Client: The target is a cupin type-2 domain-containing protein: MPALDPTAVPETRGSGYPEPFRSRMGDRLKRRLGEACGLTKFGVNLVTLGSGGQSALRHWHSLEDEFVYVLAGEVVLVSDAGEQTLGAGTCAGYPAGRRDAHHFVNRGTVPAVYLEIGNRIDGDNAFYPDDDLMWCDGGDGAYGAHKDGRRYSD

The starting minibinder is: DEEEDLSELLALSEEDFQEFLKEAEELGFDVKKISEKKLRYAFNNVQQMAVVYGITDEDDLRKVTKNVLENVEAMGGNGLSKSSKYDHF

The two are predicted to dock like this:
């Protein structure tokens, strides 16, 4: 297979979160590089986060590791430890099961670009300490639930 | 078409899963009409909610268990695919 040109991989917008969370993501575009290369065991996405955009709701995963490498611009890493501004050439990693909930926000006026990598493990769930939300693997697909198990709308 | 060892991947006790099935029957679910895959994923969801949210009250745990079982029983492929998990909710 020839090398992949990332600019030939389509940008996608949107979020799988239910409302009211979906509308909070803001200016976020992803190129699914791993999928374009046929990878199935872990994801690799090139993300452009515009001013005010967020990577996700602040969360952690039960079974999946996450890793981010910042390529351009700046993002603010918000975690249980507080906030930290990350510029190009910096990285962050979050192993599965660590309850240090995290996400990235672009609070500047310049787009930020980062590479995000995470493995894909059946049975992984995501937990959101700031929101009445859990993202559950139901076997035939994933769904969002309230913390008492009630499913968000279809 | 890969079959997975769900109990090993989910790191769940088989003894605890059998107890979960008894609880599901007590809650009115016909576990013989629900696929084992769905039941094991529901068990994983309930255990994780109980551990992470500190649910120790028996009535609260029953409520969560019932809700989760209703979710997976109702799923007929309506959930998001595995690849969409990295849309990073």
């Amino acid at each position: 297979m020839p090398a992949l040109d990332p600019t030939a991989v389509p940008e996608t917008r949107g979020s799988g979160y239910p409302e009211p969370f979906r509308s909070r993501m803001g200016d976020r575009l992803k190129r699914r590089l791993g999928e374009a290369c046929g990878l199935t065991k872990f994801g690799v996405n090139l993300v452009t986060l515009g001013s005010g955009g967020q990577s996700a709701l602040r969360h952690w995963h039960s079974l999946e590791d996450e890793f981010v490498y910042v390529l351009a611009g700046e993002v603010v890493l918000v975690s249980d430890a507080g906030e930290q501004t990350l510029g190009a050439g910096t990285c962050a990693g979050y192993p599965a099961g660590r309850r240090d909930a995290h996400h990235f926000v672009n609070r500047g006026t310049v787009p930020a670009v980062y590479l995000e990598i995470g493995n894909r493990i059946d049975g992984d769930n995501a937990f959101y300490p700031d929101d009445d939300l859990m993202w559950c693997d139901g076997g035939d697909g994933a769904y969002g639930a309230h913390k008492d198990g009630r499913r968000y709308s279809d | 078409d890969e079959e997975e060892d769900l109990s090993e991947l989910l790191a769940l006790s088989e003894e605890d899963f059998q107890e979960f099935l008894k609880e599901a029957e007590e809650l009115g679910f016909d576990v013989k009409k629900i696929s084992e895959k769905k039941l094991r994923y529901a068990f994983n969801n309930v255990q994780q909610m109980a551990v992470v949210y500190g649910i120790t009250d028996e009535d609260d745990l029953r409520k969560v268990t019932k809700n989760v079982l209703e979710n997976v029983e109702a799923m007929g492929g309506n959930g998001l695919s595995k690849s969409s998990k990295y849309d990073h909710f």

Consultant: Every structure and binding outcome here is computed rather than measured.

Client: In what direction, if any, would binding move with L to M at position 10, K to E at 82, D to E at 87 and H to T at 88?

Consultant: It is predicted to stay put, so the starting design remains the baseline. Position 82 loses its salt bridge to target D122, while 87 trades one with target R32 for others with R28 and K30. T88 meets target E116, and M10 makes no lasting contact. Gains and losses may cancel.

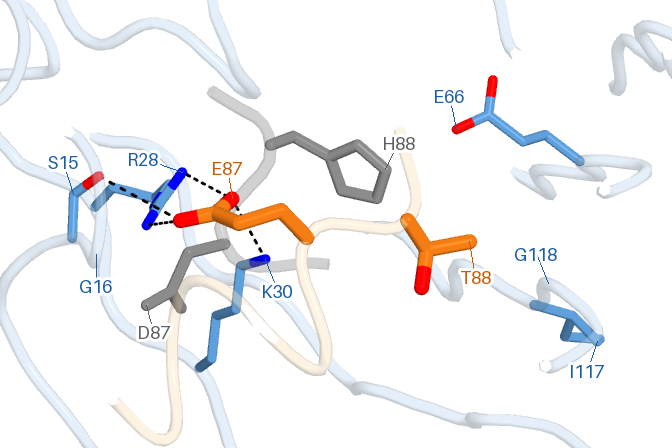
H to T at 88 and D to E at 87 near target R28 and K30, with old side chains gray, new ones orange and target residues blue. In every panel, a dashed line is a polar contact in that particular model; some don't hold up in repeat predictions, and the text doesn't count them.

Client: What's the binding outcome of K to F at position 37, M to D at 49 and F to I at 89?

Consultant: A large predicted reduction, with no reliable placement of the binder. K37 pairs with target D140 in the baseline, M49 rests against M134, and F89 only grazes the target. Putting a charge beside M134 could be costly, but no replacement is isolated.

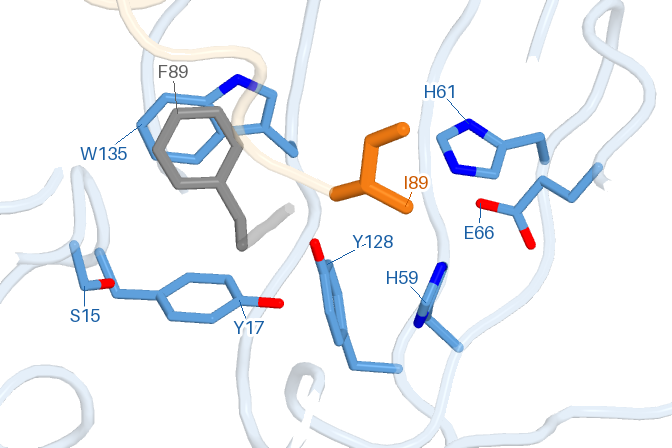
F to I at 89, overlaid on the baseline pose near target Y17 and H59.

Client: Do E to D at position 2, S to R at 7 and L to K at 80 leave binding unchanged?

Consultant: Yes, essentially, in the model. Positions 2 and 7 stay clear of the target. K80 loses leucine's contacts with target W135 and A142, which therefore seem dispensable here.

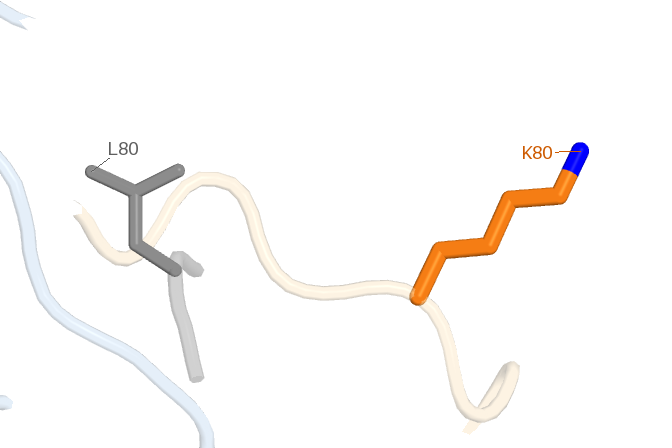
L to K at 80, with the old binder overlaid on the new pose and no target residue close enough to draw.

Client: Which way, if any, would binding move with E to K at position 4, L to T at 10 and K to Q at 85?

Consultant: Neither way, by prediction. K4 removes a like-charge approach to target D122, but Q85 gives up a salt bridge with target D137, perhaps offsetting that relief. Position 10 stays out of contact.

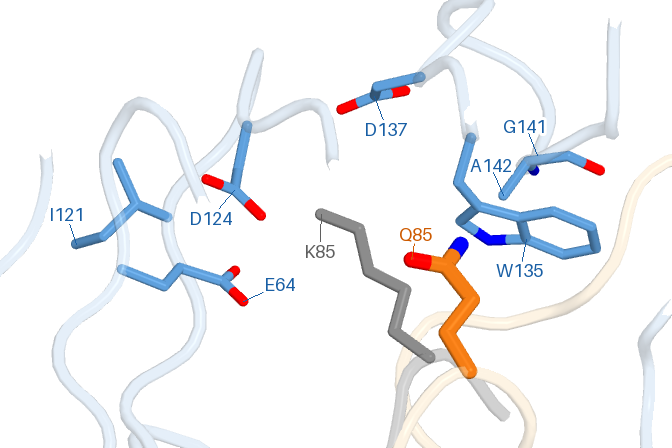
K to Q at 85 near target W135 and D137.

Client: What's the outcome of E to V at position 4, K to G at 63, Y to W at 86 and D to R at 87?

Consultant: No meaningful predicted shift. V4 also removes the repulsion with target D122, and 63 still just brushes D148. W86 loses hydrogen bonds to target K30 and N119, while R87 turns attraction to target R32 into repulsion. New contacts from binder L6 to target W60 and S62 may compensate.

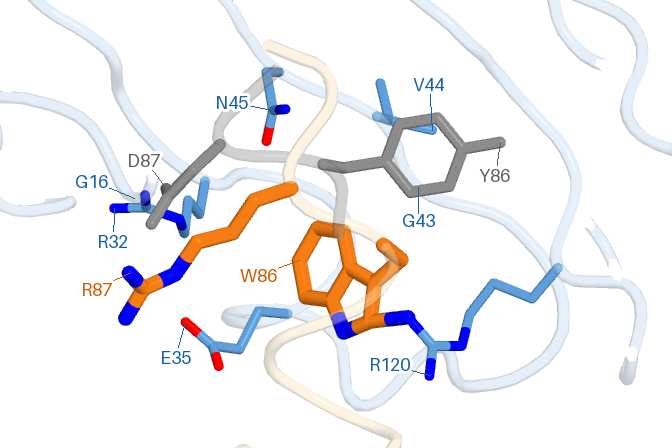
Y to W at 86 and D to R at 87 near target R32, G43 and R120.

Client: Is binding unchanged by E to D at position 2, L to A at 10, L to K at 80 and Y to F at 86?

Consultant: Yes, as modelled. Positions 2 and 10 remain free. This time K80 keeps target W135 and A142, while F86 loses tyrosine's hold around target N119. Binder F89 gains contacts with target Y94 and H102, so the tail appears able to settle in several ways.

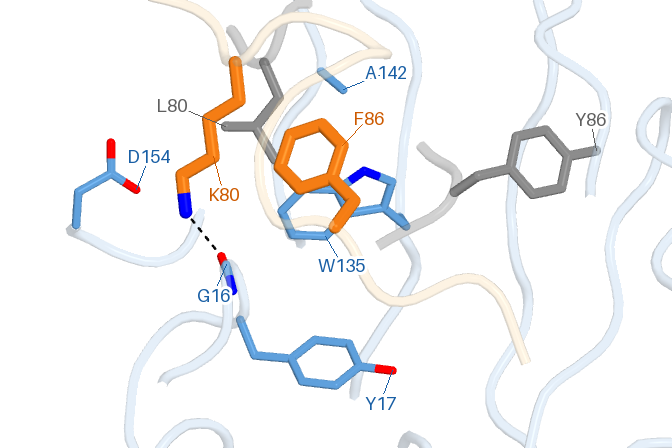
Y to F at 86 and L to K at 80 near target W135 and A142, with the old binder overlaid on the new pose.

Client: Where would binding go with L to F at position 6, S to T at 81, S to E at 84 and H to L at 88?

Consultant: Upward, by prediction, and this mutant becomes the baseline. H88 only skims the target, whereas L88 nestles against its G16, Y17 and W135 and makes backbone hydrogen bonds to Y17 and R28. F6 and T81 make no lasting contact, and E84 grazes target R32. A nonpolar side chain against those aromatic rings is the likeliest explanation, though it isn't isolated.

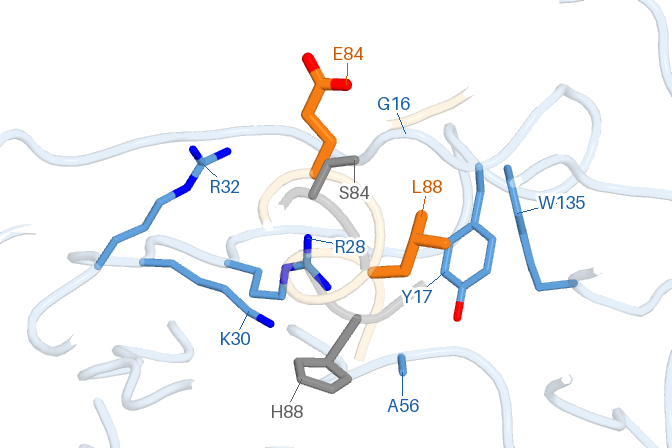
H to L at 88 and S to E at 84 near target Y17, R32 and W135.

Client: What comes of K to R at position 37, N to H at 44, N to K at 45 and Q to H at 48?

Consultant: No meaningful predicted change, although the binder shifts. These third-helix replacements lose hydrogen bonds to target G139, G123 and S62. K45 and H48 still bond to target N125 and reach M134 and F127 respectively, which may make up the difference.

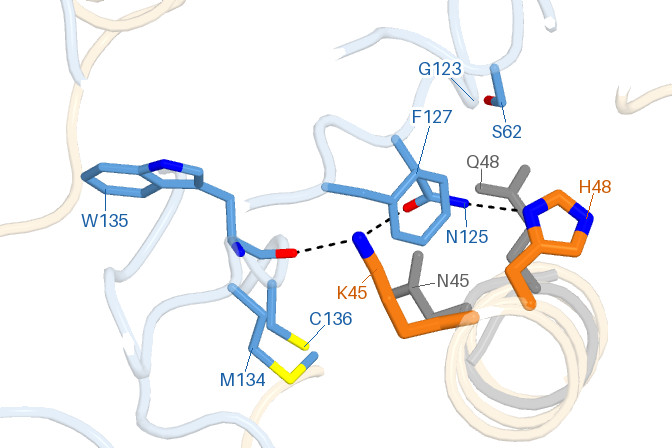
Q to H at 48 and N to K at 45 near target N125, F127 and M134.

Client: Does binding stay the same with E to Q at position 8, Y to E at 41, E to K at 84 and L to D at 88?

Consultant: No, predicted binding goes down. E41 puts an acid beside target D137, where tyrosine lies along the loops. D88 gains hydrogen bonds and a salt bridge to target R28 but loses W135. Q8 leaves target D122, and K84 still grazes R32. The new polar contacts apparently don't repay the repulsion and lost nonpolar contact.

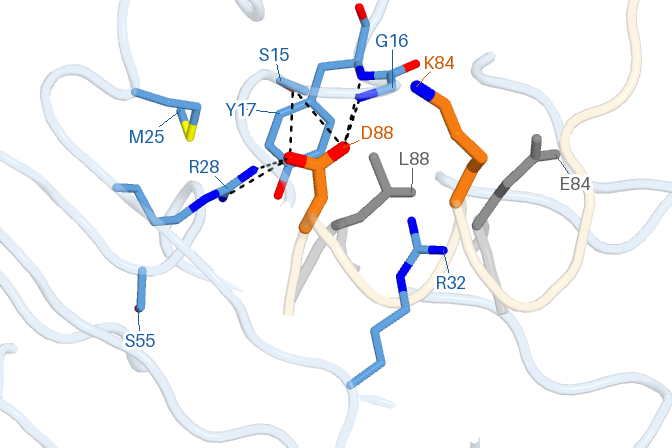
L to D at 88 and E to K at 84 near target S15, Y17 and R28.

Client: In what direction would N to T at position 45, Y to F at 86 and F to R at 89 move binding?

Consultant: Upward in the predictions, making this the baseline. F89 lies against target H59 and H61, but R89 forms salt bridges with E64, E66 and E116, plus backbone contacts at D65 and N119. Its positive, hydrogen-bonding tip suits that acidic cluster and plausibly drives the gain. F86 trades hydrogen bonds for broader contact along target E116 to G118. T45 keeps target C136 but loses N125.

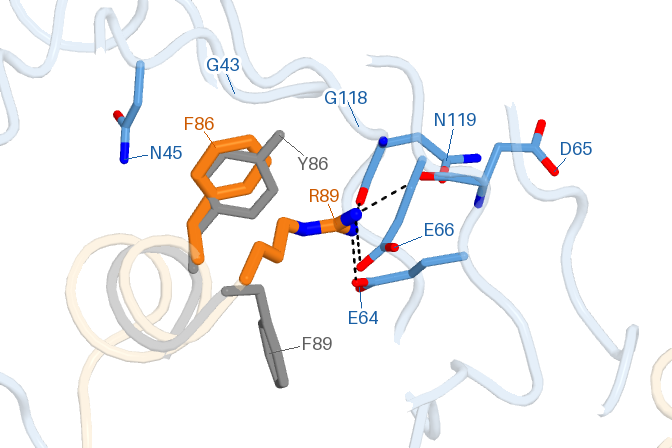
F to R at 89 and Y to F at 86 near target E64, E66 and G118.

Client: What results from E to R at position 3, V to I at 51 and M to L at 75?

Consultant: No real predicted shift. R3 newly reaches target P95 and R98, and I51 still only brushes R99. L75 keeps target G141 and Y143 but loses G138.

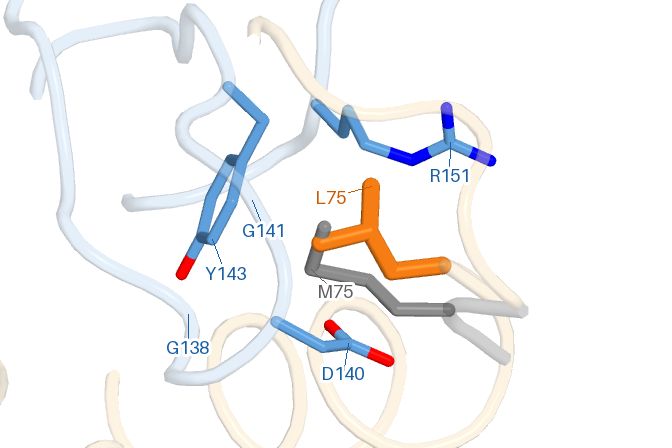
M to L at 75 near target G138, G141 and Y143.

Client: Do E to R at position 3, L to A at 9 and M to L at 75 leave binding unchanged?

Consultant: Yes, in the model. R3 and L75 repeat those contacts, and position 9 touches nothing steadily before or after. Neither mutant is carried forward.

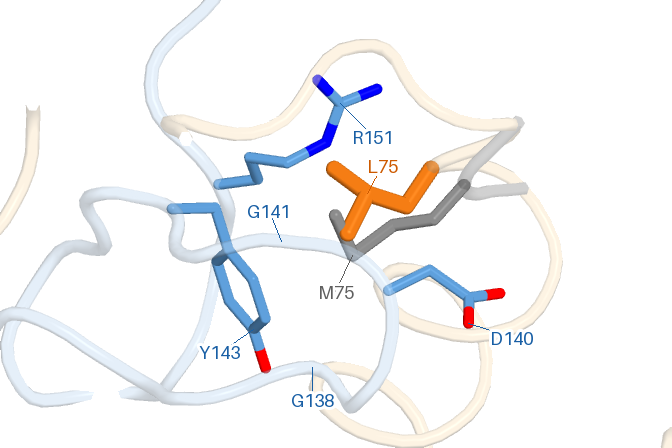
M to L at 75 beside target G141 and Y143.

Client: Which way would binding move with K to W at position 37, F to Y at 86, D to I at 87 and L to F at 88?

Consultant: Downward, by prediction. Y86 leaves the target's E116 to G118 strand for R120. I87 loses the salt bridge to target R32 and hydrogen bonds to K30 and N45, while F88 loses target Y17. W37 covers more surface but drops its hydrogen bond to target G139. The loosened tail is a plausible cause.

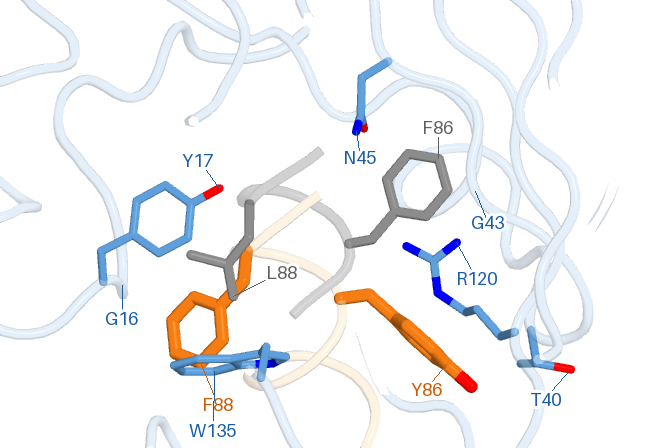
L to F at 88 and F to Y at 86 near target Y17, R120 and W135.

Client: What's the outcome of K to F at position 38, V to P at 52, M to I at 75 and K to P at 85?

Consultant: A large predicted reduction, and the binder shifts. F38 loses the salt bridge to target D140, P85 loses those to E64 and D124, and I75 loses Y143. P52 still touches target W60 and F127. Both prolines fall in helices and lack a backbone NH, so distortion may add to the damage.

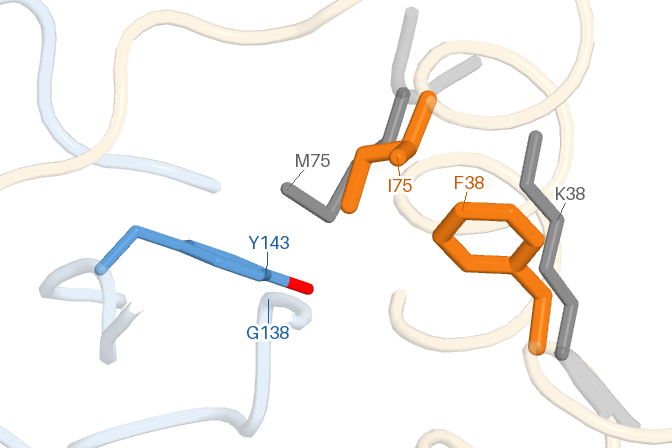
M to I at 75 and K to F at 38, with target G138 and Y143 and the old binder overlaid on the new pose.

Client: Is binding unchanged by K to Y at position 38, N to W at 71, K to N at 82 and R to H at 89?

Consultant: No, predicted binding falls sharply. H89 still hydrogen-bonds to target E64 and E66, but arginine's salt bridges vanish, as do those from 38 to target D140 and 82 to D122. W71 adds contact with target M134 and C136, evidently not enough. Losing so much charge pairing probably matters, though the replacements can't be separated.

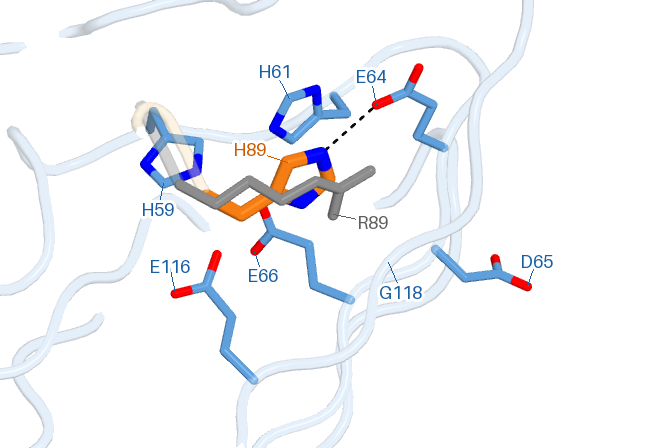
R to H at 89 near target E64, E66 and E116.

Client: Which design is best overall?

Consultant: The current baseline, predicted to bind better than the start. It carries F6, T45, T81, E84, F86, L88 and R89: DEEEDFSELLALSEEDFQEFLKEAEELGFDVKKISEKKLRYAFNTVQQMAVVYGITDEDDLRKVTKNVLENVEAMGGNGLTKSEKFDLR

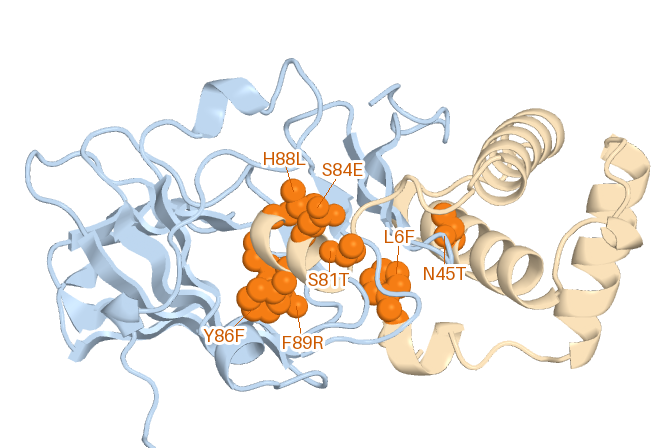
The final complex, with the target pale blue, the binder pale orange and changed side chains as orange spheres.

Client: What does this target want from a binder?

Consultant: The predictions favor a tail with arginine at 89 for the target's E64, E66 and E116, leucine at 88 against Y17 and W135, an acid at 87 near R32, and phenylalanine at 86 when R89 accompanies it. Binder K38 and K85 meet further target acids. Along the third helix, Y41 covers the target's glycine-rich loops, while nonpolar M49 and V52 meet M134, W60 and F127. Positions 2, 7 and 9 appear tolerant.

The predictions disfavor mutants with acids at 41, 49 or 88, prolines in the helices, or several positive charges removed together. Since the replacements come in groups, each single preference remains an inference.